Student: Which residue stands out at this site on the target, EsV-1-67?

Tutor: An asparagine in a loop beside the helices, where the starting nanobody's CDR3 backbone makes hydrogen bonds. All structures and binding outcomes here are computed predictions, not measurements.

Student: The target sequence is: MDRMNQRSAMAYWKLSTIVVVFVGVTSYLSVRAHESSKLPREHILKYSELLREAARASIQSTQDQHPVQSFIDSSKAMCAVNIVSEFLTPHQVKHIMNVDIGEMKEFISKQHDDATSALVQARA

The starting nanobody, numbered sequentially rather than by an antibody scheme, is: QVQLQESGGGLVQAGGSLRLSCAASGRGFGYFPFGWFRQAPGKEREFVAAIGGKGGRTKYVDSVKGRFTISRDNSKNTVYLEMNSLKPEDTAVYYCGAVLFPKSLILIPLMILYWGQGTQVTVSS

Predicted structure:
Amino acid sequence: MDRMNQRSAMAYWKLSTIVVVFVGVTSYLSVRAHESSKLPREHILKYSELLREAARASIQSTQDQHPVQSFIDSSKAMCAVNIVSEFLTPHQVKHIMNVDIGEMKEFISKQHDDATSALVQARA
Amino acid sequence: QVQLQESGGGLVQAGGSLRLSCAASGRGFGYFPFGWFRQAPGKEREFVAAIGGKGGRTKYVDSVKGRFTISRDNSKNTVYLEMNSLKPEDTAVYYCGAVLFPKSLILIPLMILYWGQGTQVTVSS
Repeated sequence: MDRMNQRSAMAYWKLSTIVVVFVGVTSYLSVRAHESSKLPREHILKYSELLREAARASIQSTQDQHPVQSFIDSSKAMCAVNIVSEFLTPHQVKHIMNVDIGEMKEFISKQHDDATSALVQARA
Repeated sequence: QVQLQESGGGLVQAGGSLRLSCAASGRGFGYFPFGWFRQAPGKEREFVAAIGGKGGRTKYVDSVKGRFTISRDNSKNTVYLEMNSLKPEDTAVYYCGAVLFPKSLILIPLMILYWGQGTQVTVSS
């Protein structure tokens, strides 16, 4: 093997590796920047409205006298919170909307479990 | 349904005092943080004070710190705003708002679930 070919091949590998890393990093950063910029003001308002609807359904579940109504309202609240969680991280929800979505989900989960138990007991 | 009703507004001279009340209908209001907001003519609704549901933790906007006190009576489902050393700049319609699970007690209007109709506070010079 020619020594100049070995040095050229080594330099070629180093350059190729740098280019691949640069393309990978720039592609990753471009995708990440694009995804971040895809959360426009209209989507924030929509998710905040959905969270407000979830919270209102949770409050209504607390006011309901019938186990069926409490189950329906807690299920509605749980669905709405889970939908928001599919699109936003807890950090985004905290920062943008000032909501502790983890605490909210735990509270609604307990409401739903309690309503389910009451519904099962009523049918027994 | 859940309803909030403010009362206690009125006309007062600068340096005077007023106590606002916000009565809530329904059950379980001991869990809800509440906030007072105010809206001066031609301005946006701004945060004034908030009180937490459980431990009664409070937060105030800097311009009212030391002059206003928020409190609650869970047996009456009522939140109070005691306003002392009132200034003409405090003139506004005061709104009570309820929220669930705020991460910070510096509340924003976006996440208020229920609003009262408001009570006018006017501070004359």

Would the binder changes L113→E and Y114→S tighten or loosen its grip?

Tutor: Loosen it greatly, the prediction says, so the start remains the incumbent, our best design so far. In CDR3, L113 rests against target R52 and A55, and Y114 against target R56 and I59. The mutant has no reliable pose. Nearby arginines might seem to invite glutamate, but the lost nonpolar packing probably matters more.

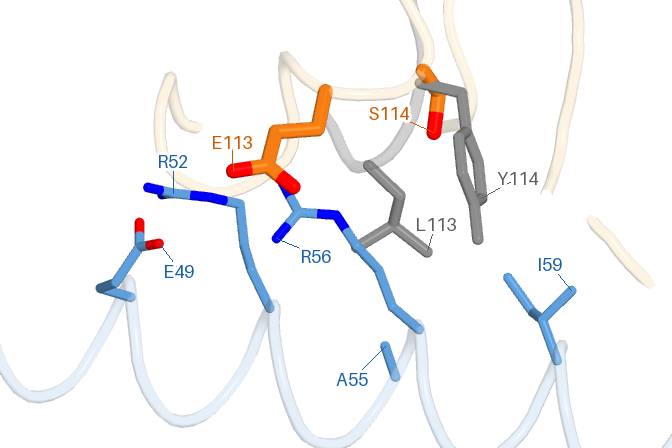
L113→E and Y114→S overlaid on the earlier pose, with old side chains gray, new ones orange, and target E49, R52, A55, R56 and I59 blue. Only one of the repeated predictions is pictured each time, with dashes for its possible hydrogen bonds; a bond that most other predictions lack is treated as absent in the text.

Student: Do P33→V, I106→Y and L113→D impair binding?

Tutor: Yes, predicted binding is badly impaired. Beforehand, binder P33 has no steady contact and I106 only grazes target N98; afterwards, the binder cannot be placed with confidence. Another acid replacing L113 is a plausible cause, though the changes are not separated.

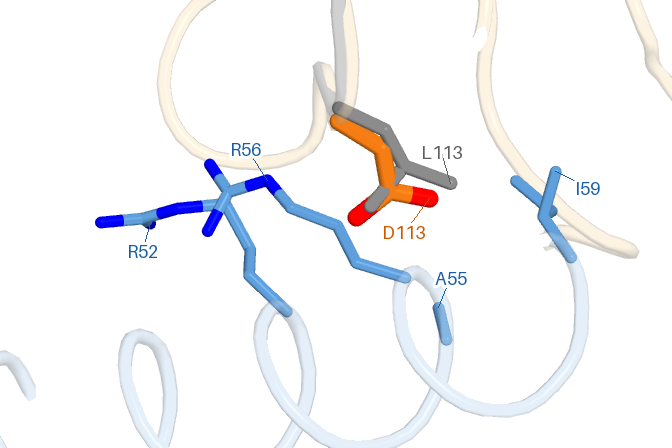
L113→D overlaid on the earlier pose, beside target R52, A55, R56 and I59.

Student: In the model, do K103→A, S104→T and I106→T tighten or loosen the complex?

Tutor: They tighten it, and this mutant becomes the incumbent. Binder A103 gives up lysine's salt bridge to target D100 but keeps its backbone bonds to N98 and adds packing against N98 and V99. Binder T104 and T106 both gain hydrogen bonding to that asparagine. Compact side chains may fit this loop more closely, though no single change can take the credit.

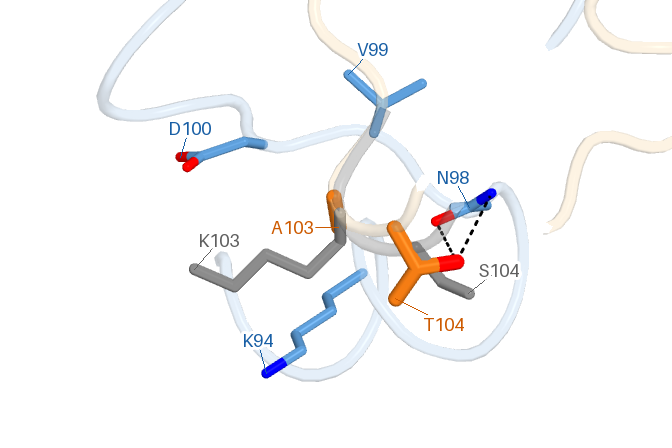
K103→A and S104→T with target K94, N98, V99 and D100.

Student: Does the nanobody bind better with L113→Y?

Tutor: No, it is predicted to bind far worse. Leucine lies against target A55 and the flanking R52 and R56, whereas tyrosine leaves no dependable pose. I infer that its long ring fits that spot poorly.

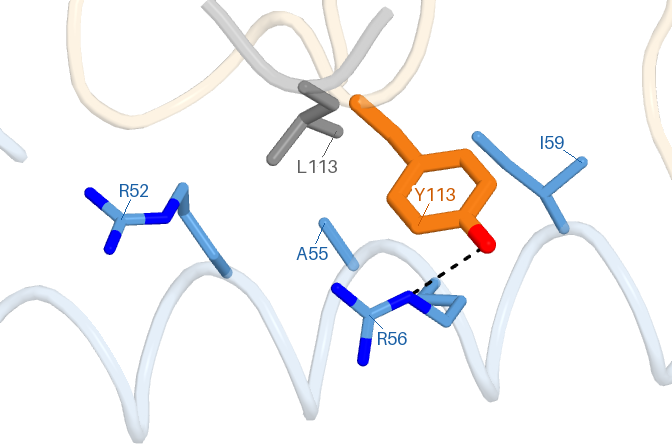
L113→Y with target R52, A55, R56 and I59.

Student: How do L113→Y and Y114→E together affect the favourability of binding?

Tutor: It drops steeply in the prediction. The pair's packing along target R52, A55, R56 and I59 gives way to an uncertain placement. Offering target R56 an acidic partner does not rescue the tyrosine.

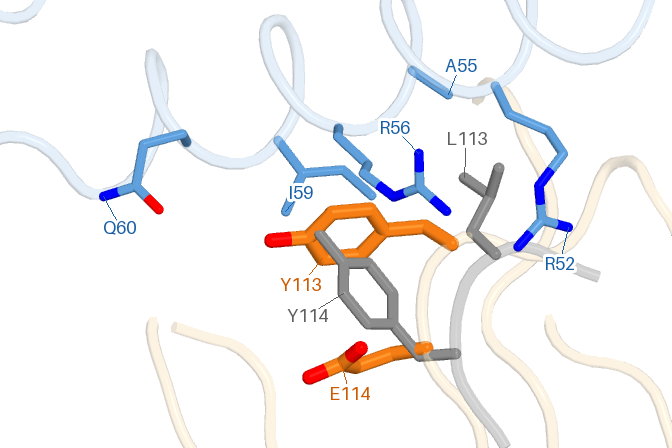
L113→Y and Y114→E with target R52, A55, R56, I59 and Q60.

Student: Do K54→R and I112→S strengthen the binder's hold?

Tutor: Yes, the modelled hold strengthens, and both join the incumbent. In CDR2, R54 brushes target E103, where lysine has no steady contact. Binder S112 makes a backbone hydrogen bond to target R52, which isoleucine only skims. Binder L100 also trades target I59 for L51, R52 and V99. Either change could be responsible.

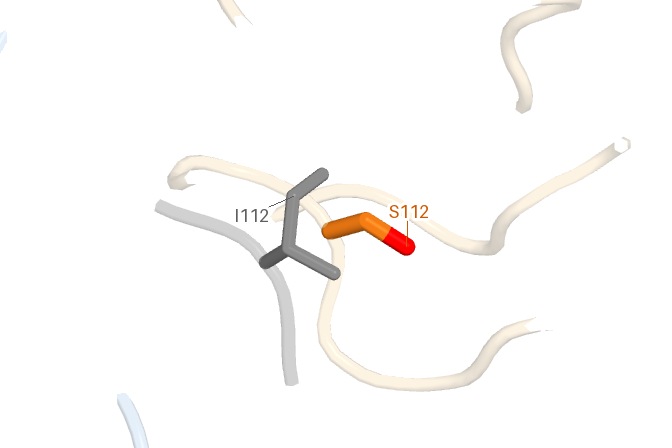
I112→S, with no target residue near enough to draw.

Student: Would G53→L with Y114→R tighten or loosen the grip?

Tutor: Loosen it sharply, by prediction. Binder G53 lightly touches target E103 and Y114 leans on target I59, but the mutant finds no convincing pose. Leucine may crowd the glycine's space, or arginine may be repelled by target R56.

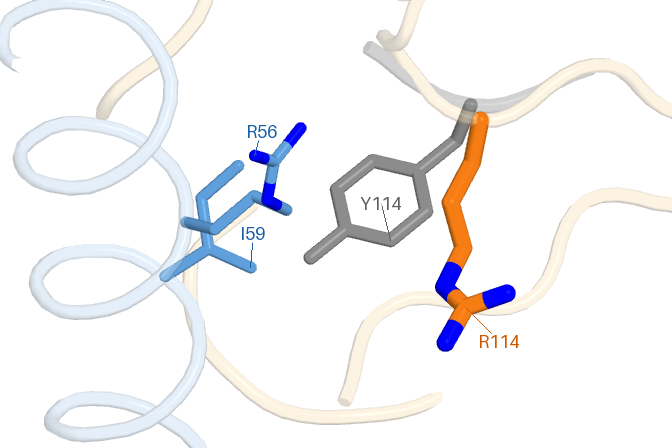
Y114→R overlaid on the earlier pose, beside target R56 and I59.

Student: Does P33→V alone impair binding?

Tutor: No, predicted binding improves greatly, and V33 enters the incumbent. Neither proline nor valine makes steady target contact at this CDR1 position. Elsewhere, binder Y31 and L100 gain packing on target I59 as F29 loses it, among other shifts. The effect looks indirect, perhaps because removing proline frees the loop's backbone. It also suggests that the earlier mutant containing V33 suffers from its other changes.

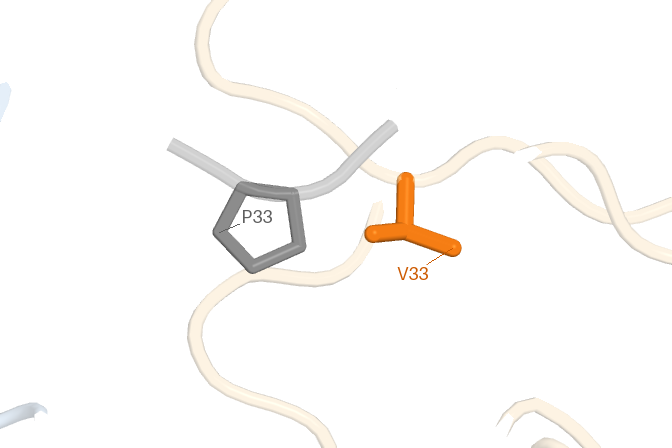
P33→V, with no target residue close enough to show.

Student: In the model, do L100→F, L110→I and L113→F tighten or loosen the complex?

Tutor: They loosen it a great deal. Binder F100 adds target S58, M104 and F107 to leucine's A55 and I59. However, I110 loses target S48, F113 loses target R56, and binder Y31 leaves I59. A wider reach at one position does not ensure a better fit, and the rings may displace their neighbours.

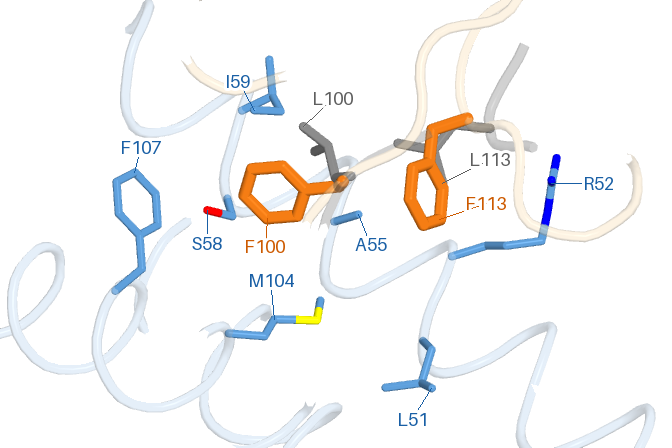
L100→F and L113→F with target L51, R52, A55, S58, I59, M104 and F107.

Student: Does it bind better with the reversal S112→I?

Tutor: No, predicted binding is about the same, so the incumbent keeps serine. Both residues only graze target R52 here. That hints that the earlier gain owes more to K54→R, although the background now differs.

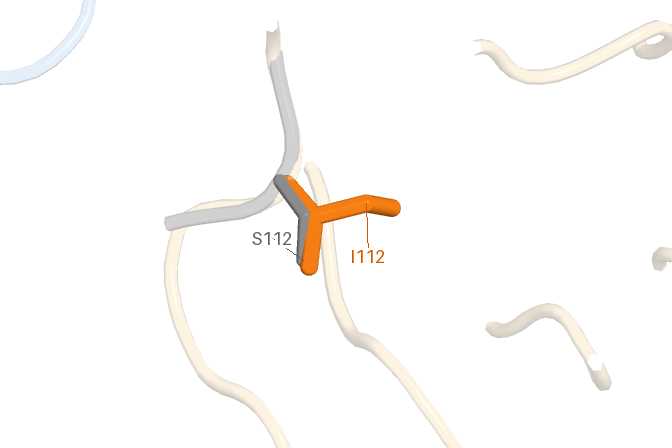
S112→I, with no target residue within drawing range.

Student: How do R57→S and I108→N affect the favourability of binding?

Tutor: It goes down in the prediction. Binder position 57 has no steady contact either way. I108, however, sits against target M97 and N98, and asparagine loses that packing, while binder L110 and M111 leave target S48. Removing a hydrophobic partner for the target's methionine is the likelier cause.

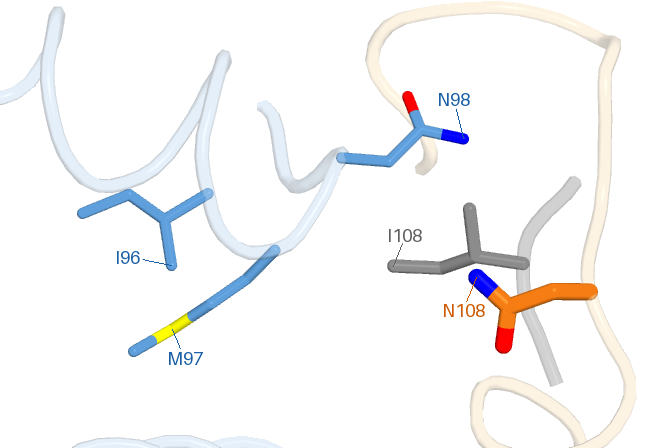
I108→N with target I96, M97 and N98.

Student: Do G55→D, T106→R and I108→N strengthen the hold?

Tutor: No, the computed hold stays roughly where it is, and the incumbent stands. Binder position 55 makes no steady contact before or after, and R106 keeps the backbone bond to target N98. Binder N108 merely brushes target I96, M97 and N98, but M111 gains packing on target L51, which may compensate.

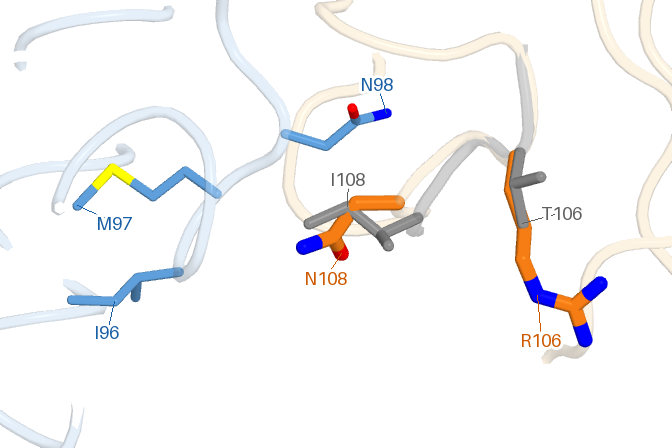
I108→N and T106→R with target I96, M97 and N98.

Student: Would I108→N by itself tighten or loosen the grip?

Tutor: Loosen it, in the model. Its packing on target M97 and N98 disappears, binder L110 and M111 lose target S48, and M111 also slips from target M97 to N98. Isoleucine seems to help seat this whole stretch of CDR3.

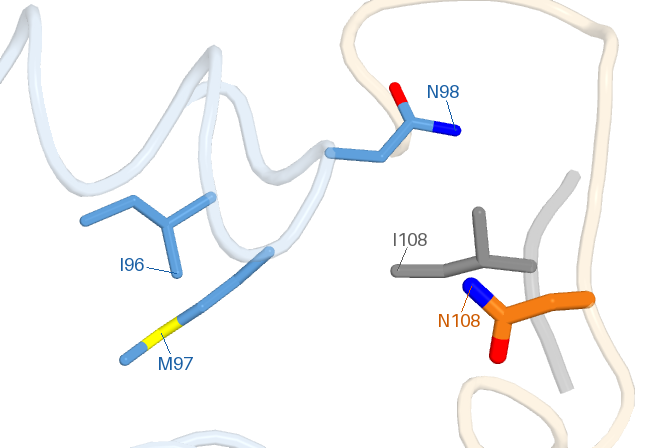
I108→N beside target I96, M97 and N98.

Student: Does I108→N paired with S112→I impair binding?

Tutor: No, predicted binding is left intact, though the incumbent stays. Binder N108 retains a faint touch on target I96, M97 and N98, position 112 still skims target R52, and M111 again gains target L51. I112 appears to offset the asparagine's cost, perhaps through loop shape, since its own contacts do not explain it.

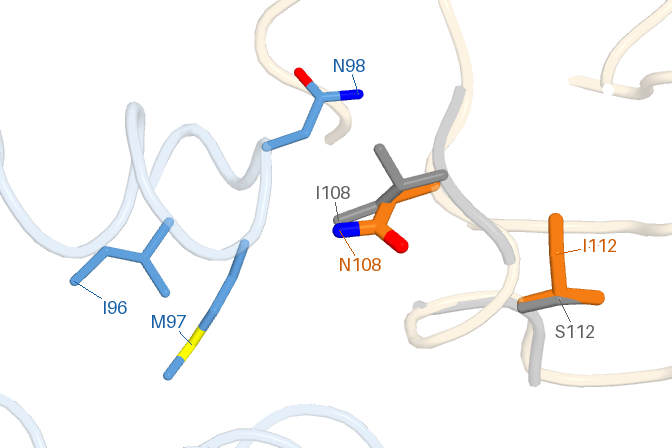
I108→N and S112→I with target I96, M97 and N98.

Student: In the model, do F32→Y and S112→I tighten or loosen the complex?

Tutor: They tighten it, and both pass into the incumbent. Binder Y32 touches target I59 less than phenylalanine does, and position 112 remains marginal, but F101 gains target A55 and M111 gains target L51. Since S112→I alone is neutral, the tyrosine or the pairing probably helps by settling other residues.

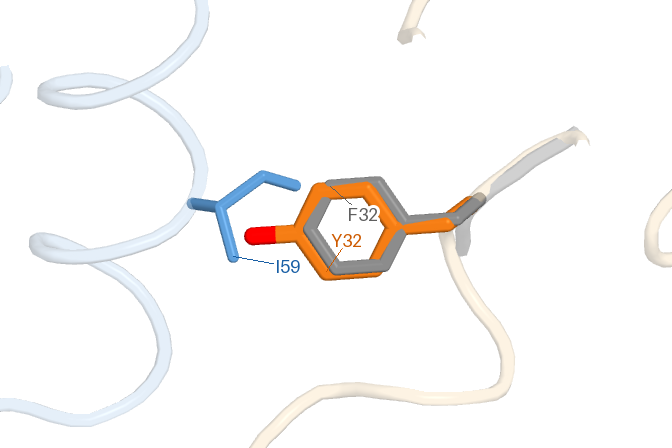
F32→Y with target I59.

Student: Does it bind better with T106→S?

Tutor: No, about the same is expected, so threonine stays. Serine preserves the backbone bond to target N98, although binder M111 loses target L51. A bond made through the backbone may explain why this position tolerates different side chains.

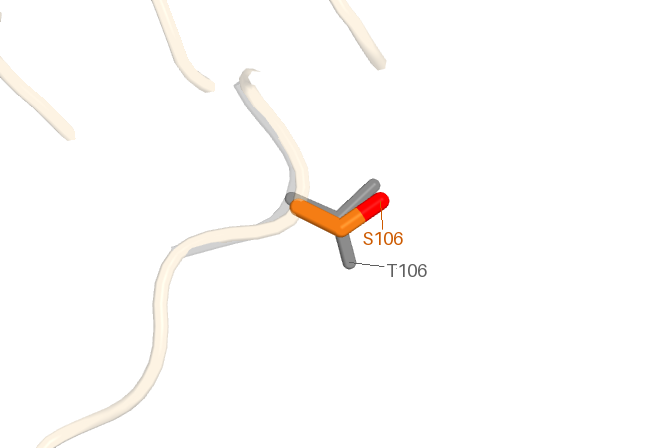
T106→S, with no target residue near enough to appear.

Student: How do T104→E and L107→S affect the favourability of binding?

Tutor: It falls a long way in the prediction. Binder T104 hydrogen-bonds to target N98 and L107 grazes it, while the mutant has no trustworthy pose. Glutamate may be too long or too charged for that close fit, or leucine may support the loop's shape.

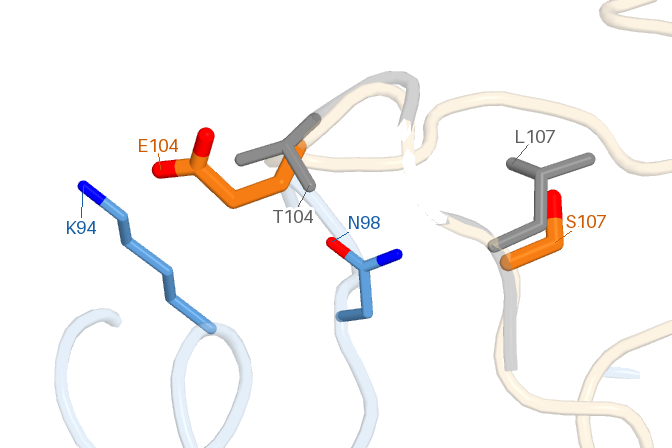
T104→E and L107→S with target K94 and N98.

Student: Which design comes out best overall?

Tutor: The incumbent carrying F32→Y, P33→V, K54→R, K103→A, S104→T and I106→T, with position 112 back at isoleucine. It is predicted to bind far better than the start, with a confidently modelled interface. Its sequence is: QVQLQESGGGLVQAGGSLRLSCAASGRGFGYYVFGWFRQAPGKEREFVAAIGGRGGRTKYVDSVKGRFTISRDNSKNTVYLEMNSLKPEDTAVYYCGAVLFPATLTLIPLMILYWGQGTQVTVSS

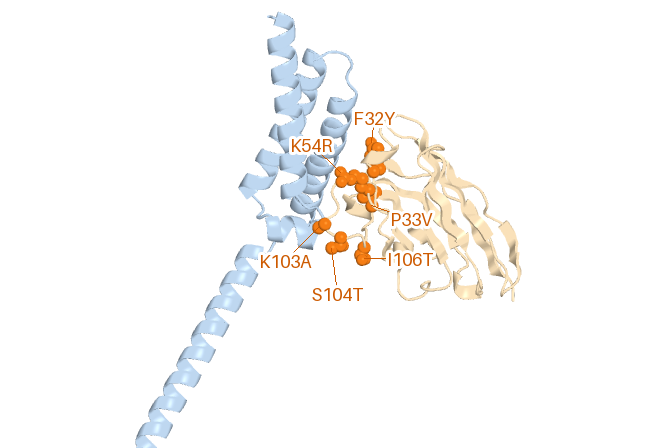
The whole final complex, with the target pale blue, the binder pale orange, and side chains that differ from the start as orange spheres.

Student: So what does this target want from a binder?

Tutor: The predictions favor hydrophobic packing on its helices and close hydrogen bonding along its loop. Binder L100, L110, M111 and L113 supply aliphatic side chains for the helix running from target S48 to I59. Aromatic Y31 and F101 reach target F107, Y114 lies on target R56, and I108 covers target M97.

Along the loop, binder F101 pairs its backbone with target D100, while a small A103 and compact, polar T104 and T106 gather around target N98, with serine serving equally at 106. In CDR1, valine is favored over proline at 33 despite making no steady contact.

The predictions argue for keeping leucine at binder 113, as every mutant with an acid or a ring there fares far worse. Asparagine at 108 is costly unless other changes offset it. Replacing Y114, enlarging L100 and putting glutamate at 104 also look risky, though each is seen only alongside other changes.